The target is a STAS domain-containing protein from Streptomyces: MDRQTVGSVNRGRLRVGVRTEGRSEIVTVAGELDHHTAELLRAPLDDALEQGRARLVIDCSQLEFCDSTGLNVLLGARLKAEAAGGGVHLVSMLPVVARVFEITGADAVFTVHGSMEDALTD

The starting design is a minibinder of 94 residues: SEEEEKKEEDRKLLKRVFSNPANLNFLITAVKAKVKKAVKERVKELSDEELREIIRKRYDEFIEKYFGLESEDGKALRKEVEKNIDLIVKIVRQ

The predicted pose of the binder on its target:
Amino acid sequence: MDRQTVGSVNRGRLRVGVRTEGRSEIVTVAGELDHHTAELLRAPLDDALEQGRARLVIDCSQLEFCDSTGLNVLLGARLKAEAAGGGVHLVSMLPVVARVFEITGADAVFTVHGSMEDALTD
Amino acid sequence: SEEEEKKEEDRKLLKRVFSNPANLNFLITAVKAKVKKAVKERVKELSDEELREIIRKRYDEFIEKYFGLESEDGKALRKEVEKNIDLIVKIVRQ
């Protein structure tokens, strides 16, 4: 439990996990996605695309915040994935991030699902 | 009122989202998507000035809703839109 108790040290940190499910590359994001942490997400997304895995599913169920830099990382991944014949699917956004998407207009830019099941069957 | 509190919470949230140097690329993309939805296939038939007016209208609606057109933040955002208006027109036409 050591690292879970240091909130001030971890406030800007983003944790990224990657797994394959069927034809989809599932990228799990936890924490805050901003200009300090954006490369932690950009790198694994680029790596998946270089490996030919163009169907990217971003599990946002633990994503607590997303600023404009984070939105641009997601946009870049969408453009690269679509150029490779796939796409980006965002899943299970928490209320704060969902509100960010609504007030910035990002909900018109990205494909968003309420559940992982919907994203995997699309 | 609860509506005033919600708008203030949204305003604070939006300031956090754009608190770092403005990322013009995403703003352009989001407006492009909204303008294309509004004009659909007629975008190539519209003049530059007609597109500027549609873009101004969409940004004014956004600014009024979350900042107020008369606020200092609202005035600054409106000025930034005007500074970049022709770049935004170019992107919308792509």

The site is a largely hydrophobic surface formed by target helices carrying L71, L75, V100, I103 and V109, with F65 in a neighbouring loop and polar residues such as S68, N72 and R99 alongside. The binder meets it mainly with L13, L14 and V17 in its first helix, F18 in the following loop, and F26 and T29 in its second helix. Every structure and binding effect here, however plausible, is computed rather than measured.

We begin with V17→K. The binder's valine lies against target F65, D67, S68 and V100, and its backbone hydrogen-bonds to S68. The swap is predicted to weaken binding. The binder can no longer be placed reliably, probably because a long, charged side chain does not suit this snug spot. The starting sequence remains the working design.

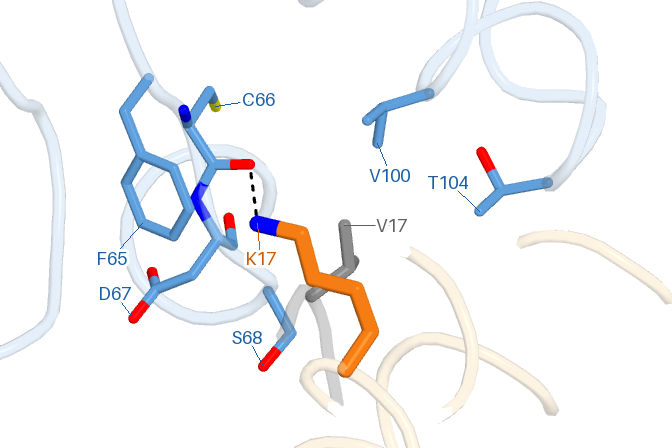
V17→K, with the old side chain in gray, the new in orange, and target residues including F65, S68 and V100 in blue. The close-ups each come from a single predicted structure, whose polar contacts are dashed; only those that persist from model to model count as bonds in the text.

The next design is S19→K/T29→Y. S19 has no regular partner on the target, while T29 touches target L75 and V109. The modelled interaction gets stronger, and both swaps enter the working design. K19 stays free, and Y29 rests on target L75 and L79. The ring's longer reach over hydrophobic surface is the likely reason, though neither swap is tested alone.

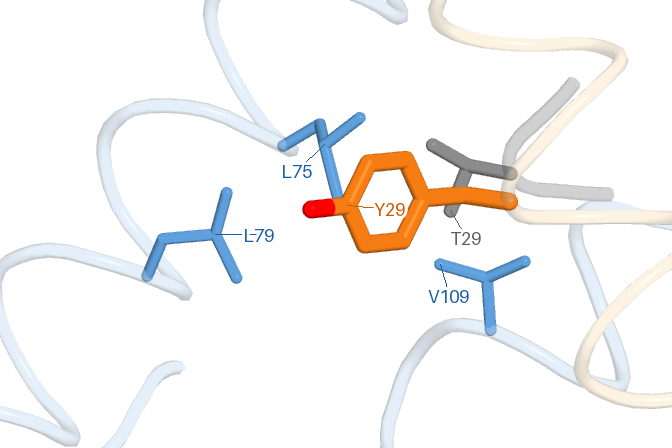
T29→Y beside target L75, L79 and V109.

Now take R16→Y/V17→T. R16 forms a salt bridge with target E32 and leans on F65, which the binder's V17 also touches. This pair is predicted to destabilize the complex severely, and we leave it behind. No convincing arrangement emerges. Losing the charge pair could be responsible, as could bringing a hydroxyl into the valine's place.

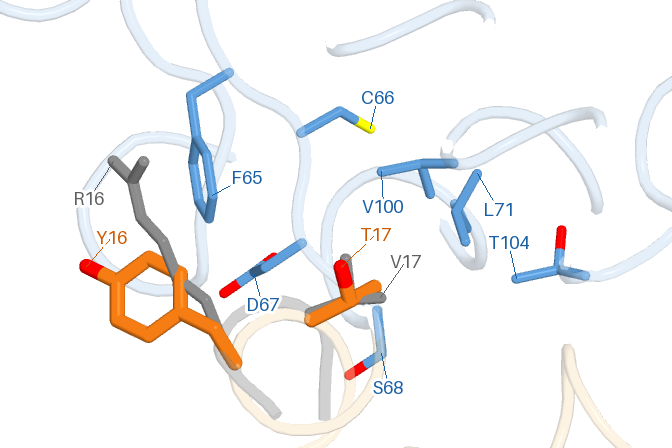
R16→Y/V17→T near target F65, D67, S68 and V100.

A30→M enlarges an alanine that only grazes target T104, G105 and V109. Predicted binding is about the same, so the alanine stays. The methionine settles against T104 and G105, and binder Y29 gains a hydrogen bond to target R78, but the added contact brings no clear benefit.

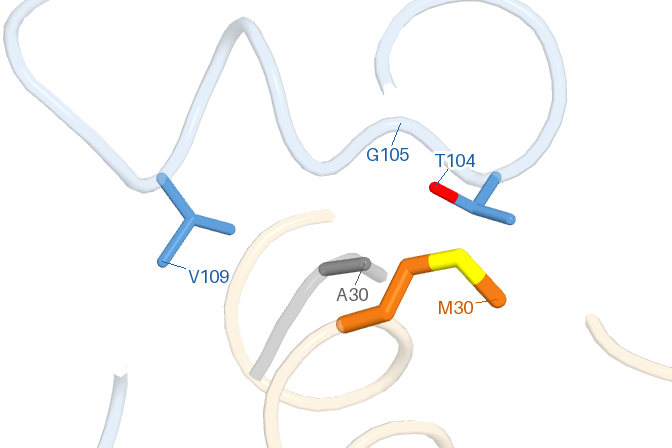
A30→M facing target T104, G105 and V109.

With K6→Q, we remove a positive charge that sits close to the target's positive R99. The modelled interaction is essentially unchanged, and the swap is not kept. Glutamine just brushes R99. Any repulsion from the flexible lysine probably costs little.

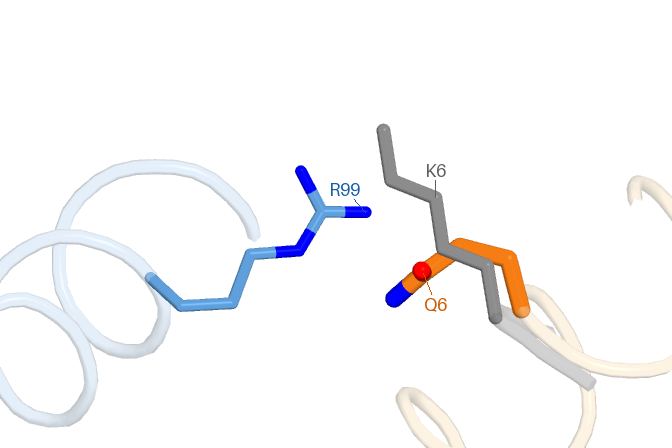
K6→Q next to target R99.

F26→I changes a residue whose ring contacts target L71, A106 and F110, and whose backbone hydrogen-bonds to N72. The swap is predicted to strengthen binding and joins the working design. Isoleucine keeps those hydrophobic partners and adds V109. Nearby, binder N25 hydrogen-bonds to target N72, while binder L27 and Y29 reach target T104 and V109, respectively. The smaller, branched side chain may let the whole helix seat better.

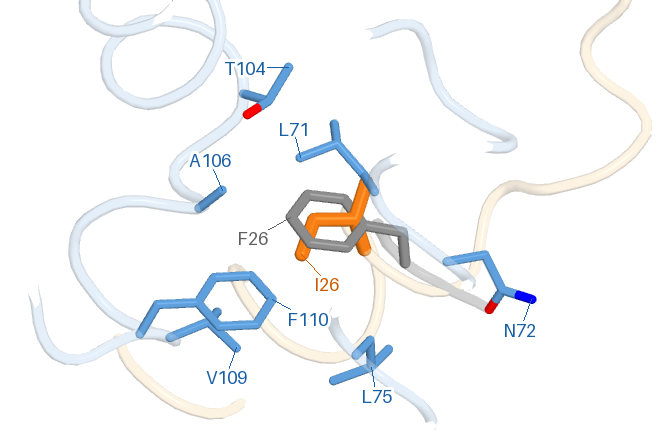
F26→I among target L71, A106, V109 and F110.

Over in the fifth helix, N84→R replaces a residue with no lasting hold on the target. It is predicted to stabilize the complex, so we carry it forward. The arginine finds no partner there either, and the contacts do not explain the gain.

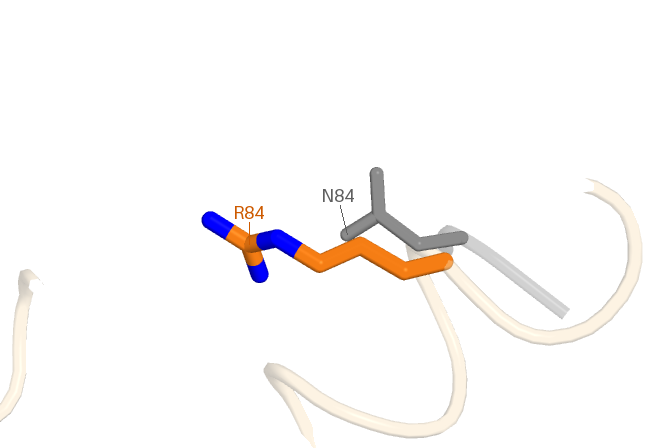
N84→R, with no target residue near enough to draw.

A30→L returns to the alanine, which now touches target G105. Predicted stability hardly moves, and the working design keeps A30. Leucine reaches target L75, T104, A106 and V109, and new hydrogen bonds appear elsewhere, but binder L13 loses target I103 and binder N25 loses target N72. The gains and losses seem to cancel.

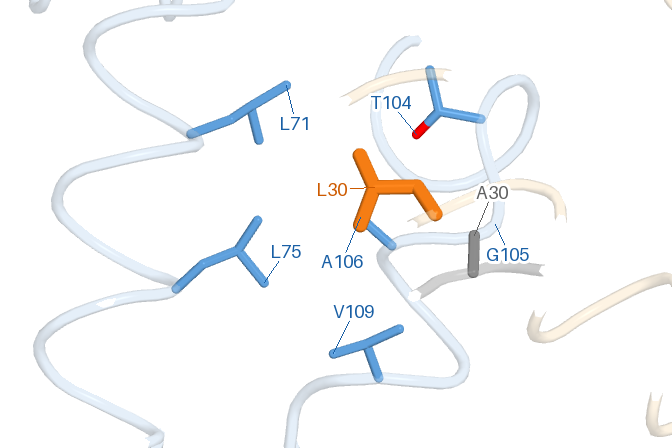
A30→L with target L75, T104, A106 and V109.

F18→Y/Y66→F adds a hydroxyl to one ring and removes it from another. F18 sits against target S68 and T104, and Y66 against target I103. The modelled interaction gets weaker, and we keep neither swap. Y18 holds the same partners, but F66 lets go of I103, and binder F62 replaces L27 against target T104. These lost contacts may matter, though we cannot tell which swap is responsible.

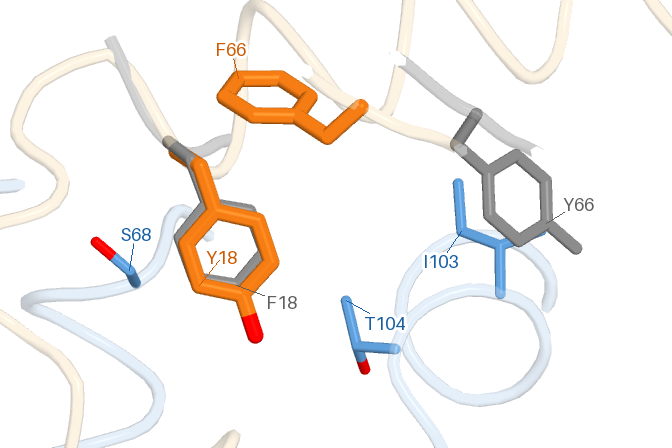
F18→Y/Y66→F around target S68, I103 and T104.

Consider D10→L/A30→Y. D10 makes a salt bridge with target R99, and A30 lies against target G105. The pair is predicted to weaken binding greatly and is dropped. The binder's position becomes uncertain. Leucine cannot make the salt bridge, and a rigid tyrosine may not fit where methionine and leucine do.

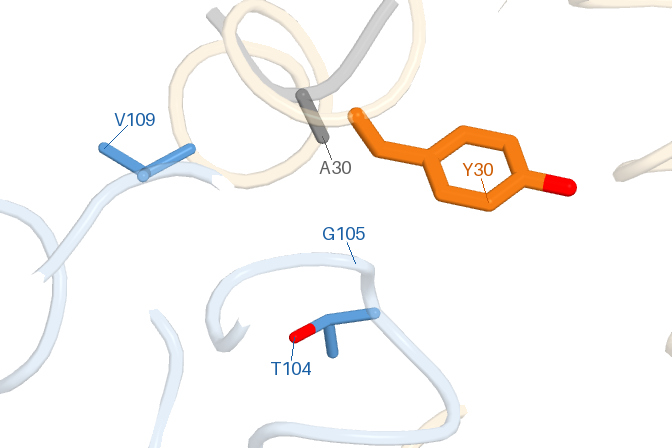
A30→Y, laid onto the earlier design's pose, by target T104, G105 and V109.

In K6→Y/R16→E, the lysine is the one near target R99, and the arginine rests on target F65. The modelled interaction gets much weaker, so the working design stands. Y6 touches and hydrogen-bonds to R99, and E16 still meets F65. One suspect is the new negative charge near target E32, the arginine's earlier salt-bridge partner, but the tyrosine may contribute too.

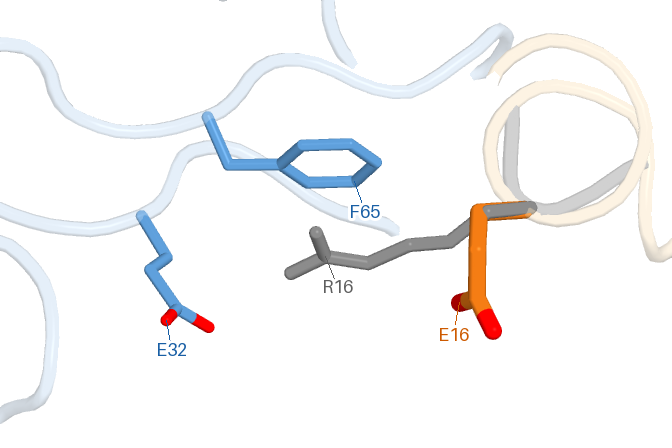
R16→E beside target E32 and F65.

V35→I/D73→E makes conservative swaps in the second and fifth helices, at residues that do not engage the target. Together they are predicted to stabilize the complex, and both are kept. The new side chains also stay off the interface, while binder N23 gains hydrogen bonds to target S68 and N72, and binder N25 gives up its own to N72. The effect is presumably indirect.

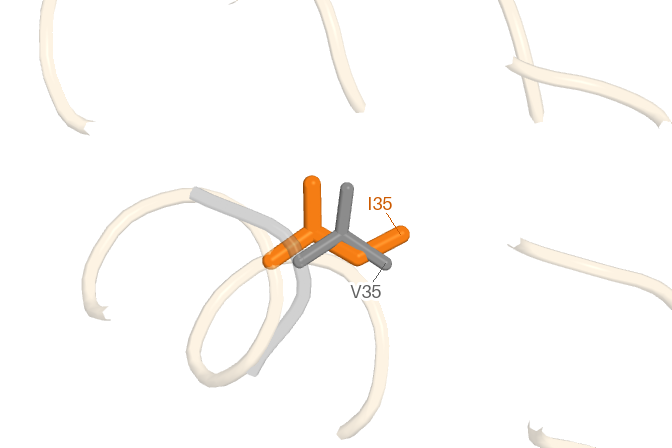
V35→I, with no target residue in drawing range.

Next comes L13→M/F62→L. L13 nestles among target R99, V100 and I103, and F62 skims I103. This design is predicted to weaken binding sharply, and we set it aside. M13 retains V100 and I103 but loses R99, L62 has no consistent contact, and binder N23 loses its bond to target N72. Leucine's shape may matter at position 13, or the F62 ring may support the binder's fold.

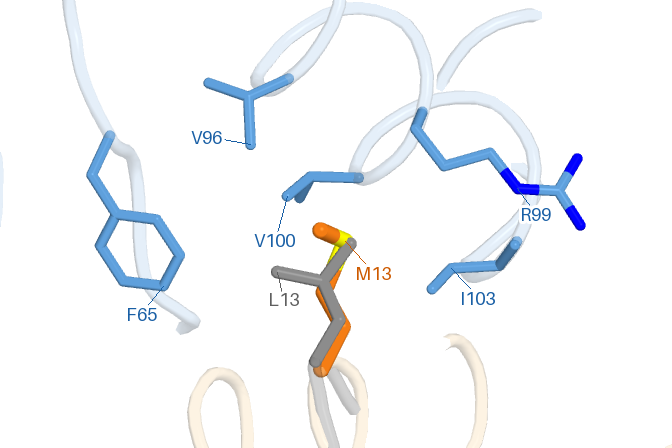
L13→M against target R99, V100 and I103.

L27→R/A33→G alters the second helix, where L27 touches target T104 and A33 touches target A108. The swaps are predicted to destabilize the complex greatly, and neither is kept. R27 still meets T104 and even hydrogen-bonds to its backbone, but G33 loses A108. A partly buried charge could be costly, and glycine tends to loosen helices.

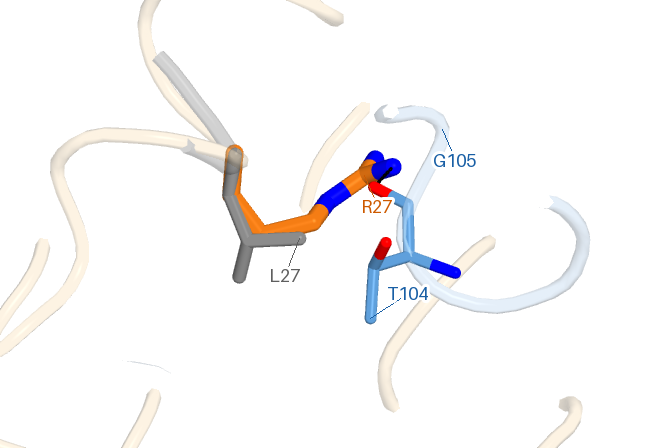
L27→R by target T104 and G105.

L24→I/Y59→F changes residues in the second and fourth helices, neither in sustained contact with the target. The modelled interaction gets stronger, and this becomes the working design. The new residues make no regular contact either, and a salt bridge between binder R16 and target E32 is lost. The interface offers no explanation, though better packing within the binder is possible.

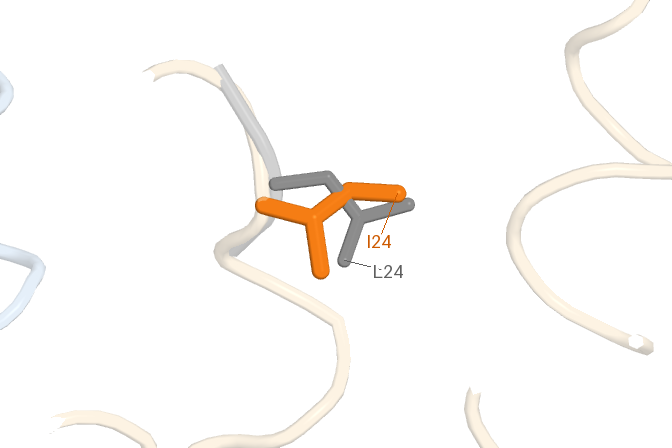
L24→I, with no target residue close enough to show.

L27→E is a single swap of the leucine against target T104. It is predicted to weaken binding by a wide margin, so leucine stays. Glutamate makes only glancing contact with T104. Taken with the arginine design, this suggests that position 27 needs a hydrophobic side chain.

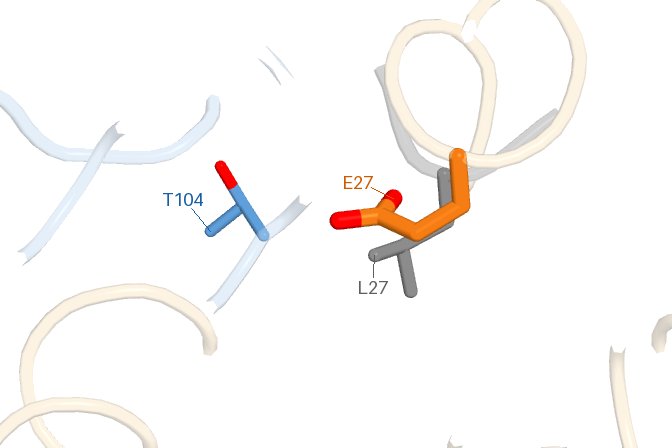
L27→E next to target T104.

In I26→K/F62→L, the isoleucine is surrounded by target L71, A106, V109 and F110, and the phenylalanine lightly touches target I103. The modelled interaction gets far weaker, and both swaps are discarded. There is no dependable bound structure to inspect. A lysine in that hydrophobic pocket is a likely cause, although F62→L appears in another much weaker design and may share the blame.

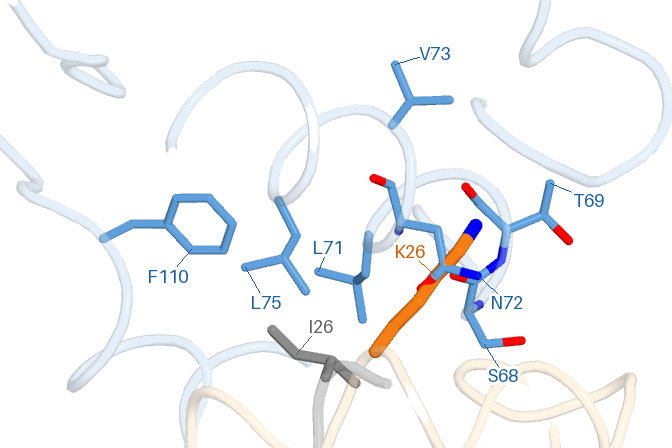
I26→K, laid onto the earlier design's pose, near target L71, N72, L75 and F110.

The best design therefore carries S19→K/L24→I/F26→I/T29→Y/V35→I/Y59→F/D73→E/N84→R, and it is predicted to bind far more strongly than the start, with a confidently modelled interface.

Its sequence is: SEEEEKKEEDRKLLKRVFKNPANINILIYAVKAKIKKAVKERVKELSDEELREIIRKRFDEFIEKYFGLESEEGKALRKEVEKRIDLIVKIVRQ

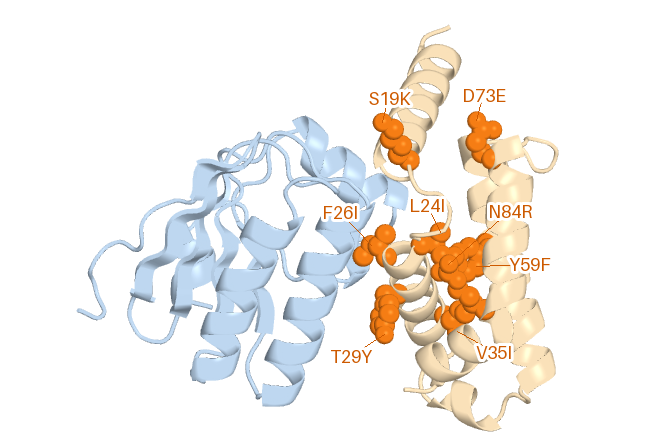
The final complex, with the target in pale blue, the binder in pale orange and the changed side chains as orange spheres.

So what does this target want? The predictions favor aliphatic side chains at the heart of the interface: binder L13 and V17 over target V100 and its neighbours, I26 in the pocket of target L71, A106, V109 and F110, and L27 on target T104. At position 26, isoleucine does better than the larger phenylalanine. Around these, the best design places aromatic rings, with F18 at target S68 and T104, Y29 across target L75 and L79, and Y66 joining L14 on target I103. Its polar links include binder D10 to target R99, the V17 backbone to target S68, and binder N23 to target S68, T69 and N72.

The predictions argue against charge at positions 17 and 27. On the less certain evidence of paired swaps, they also discourage charge at 26, an acid at 16, and replacing D10, L13, A33 or F62. Extra bulk at position 30 adds contacts without predicted benefit, while swaps away from the interface, such as N84→R, can strengthen modelled binding without touching the target themselves.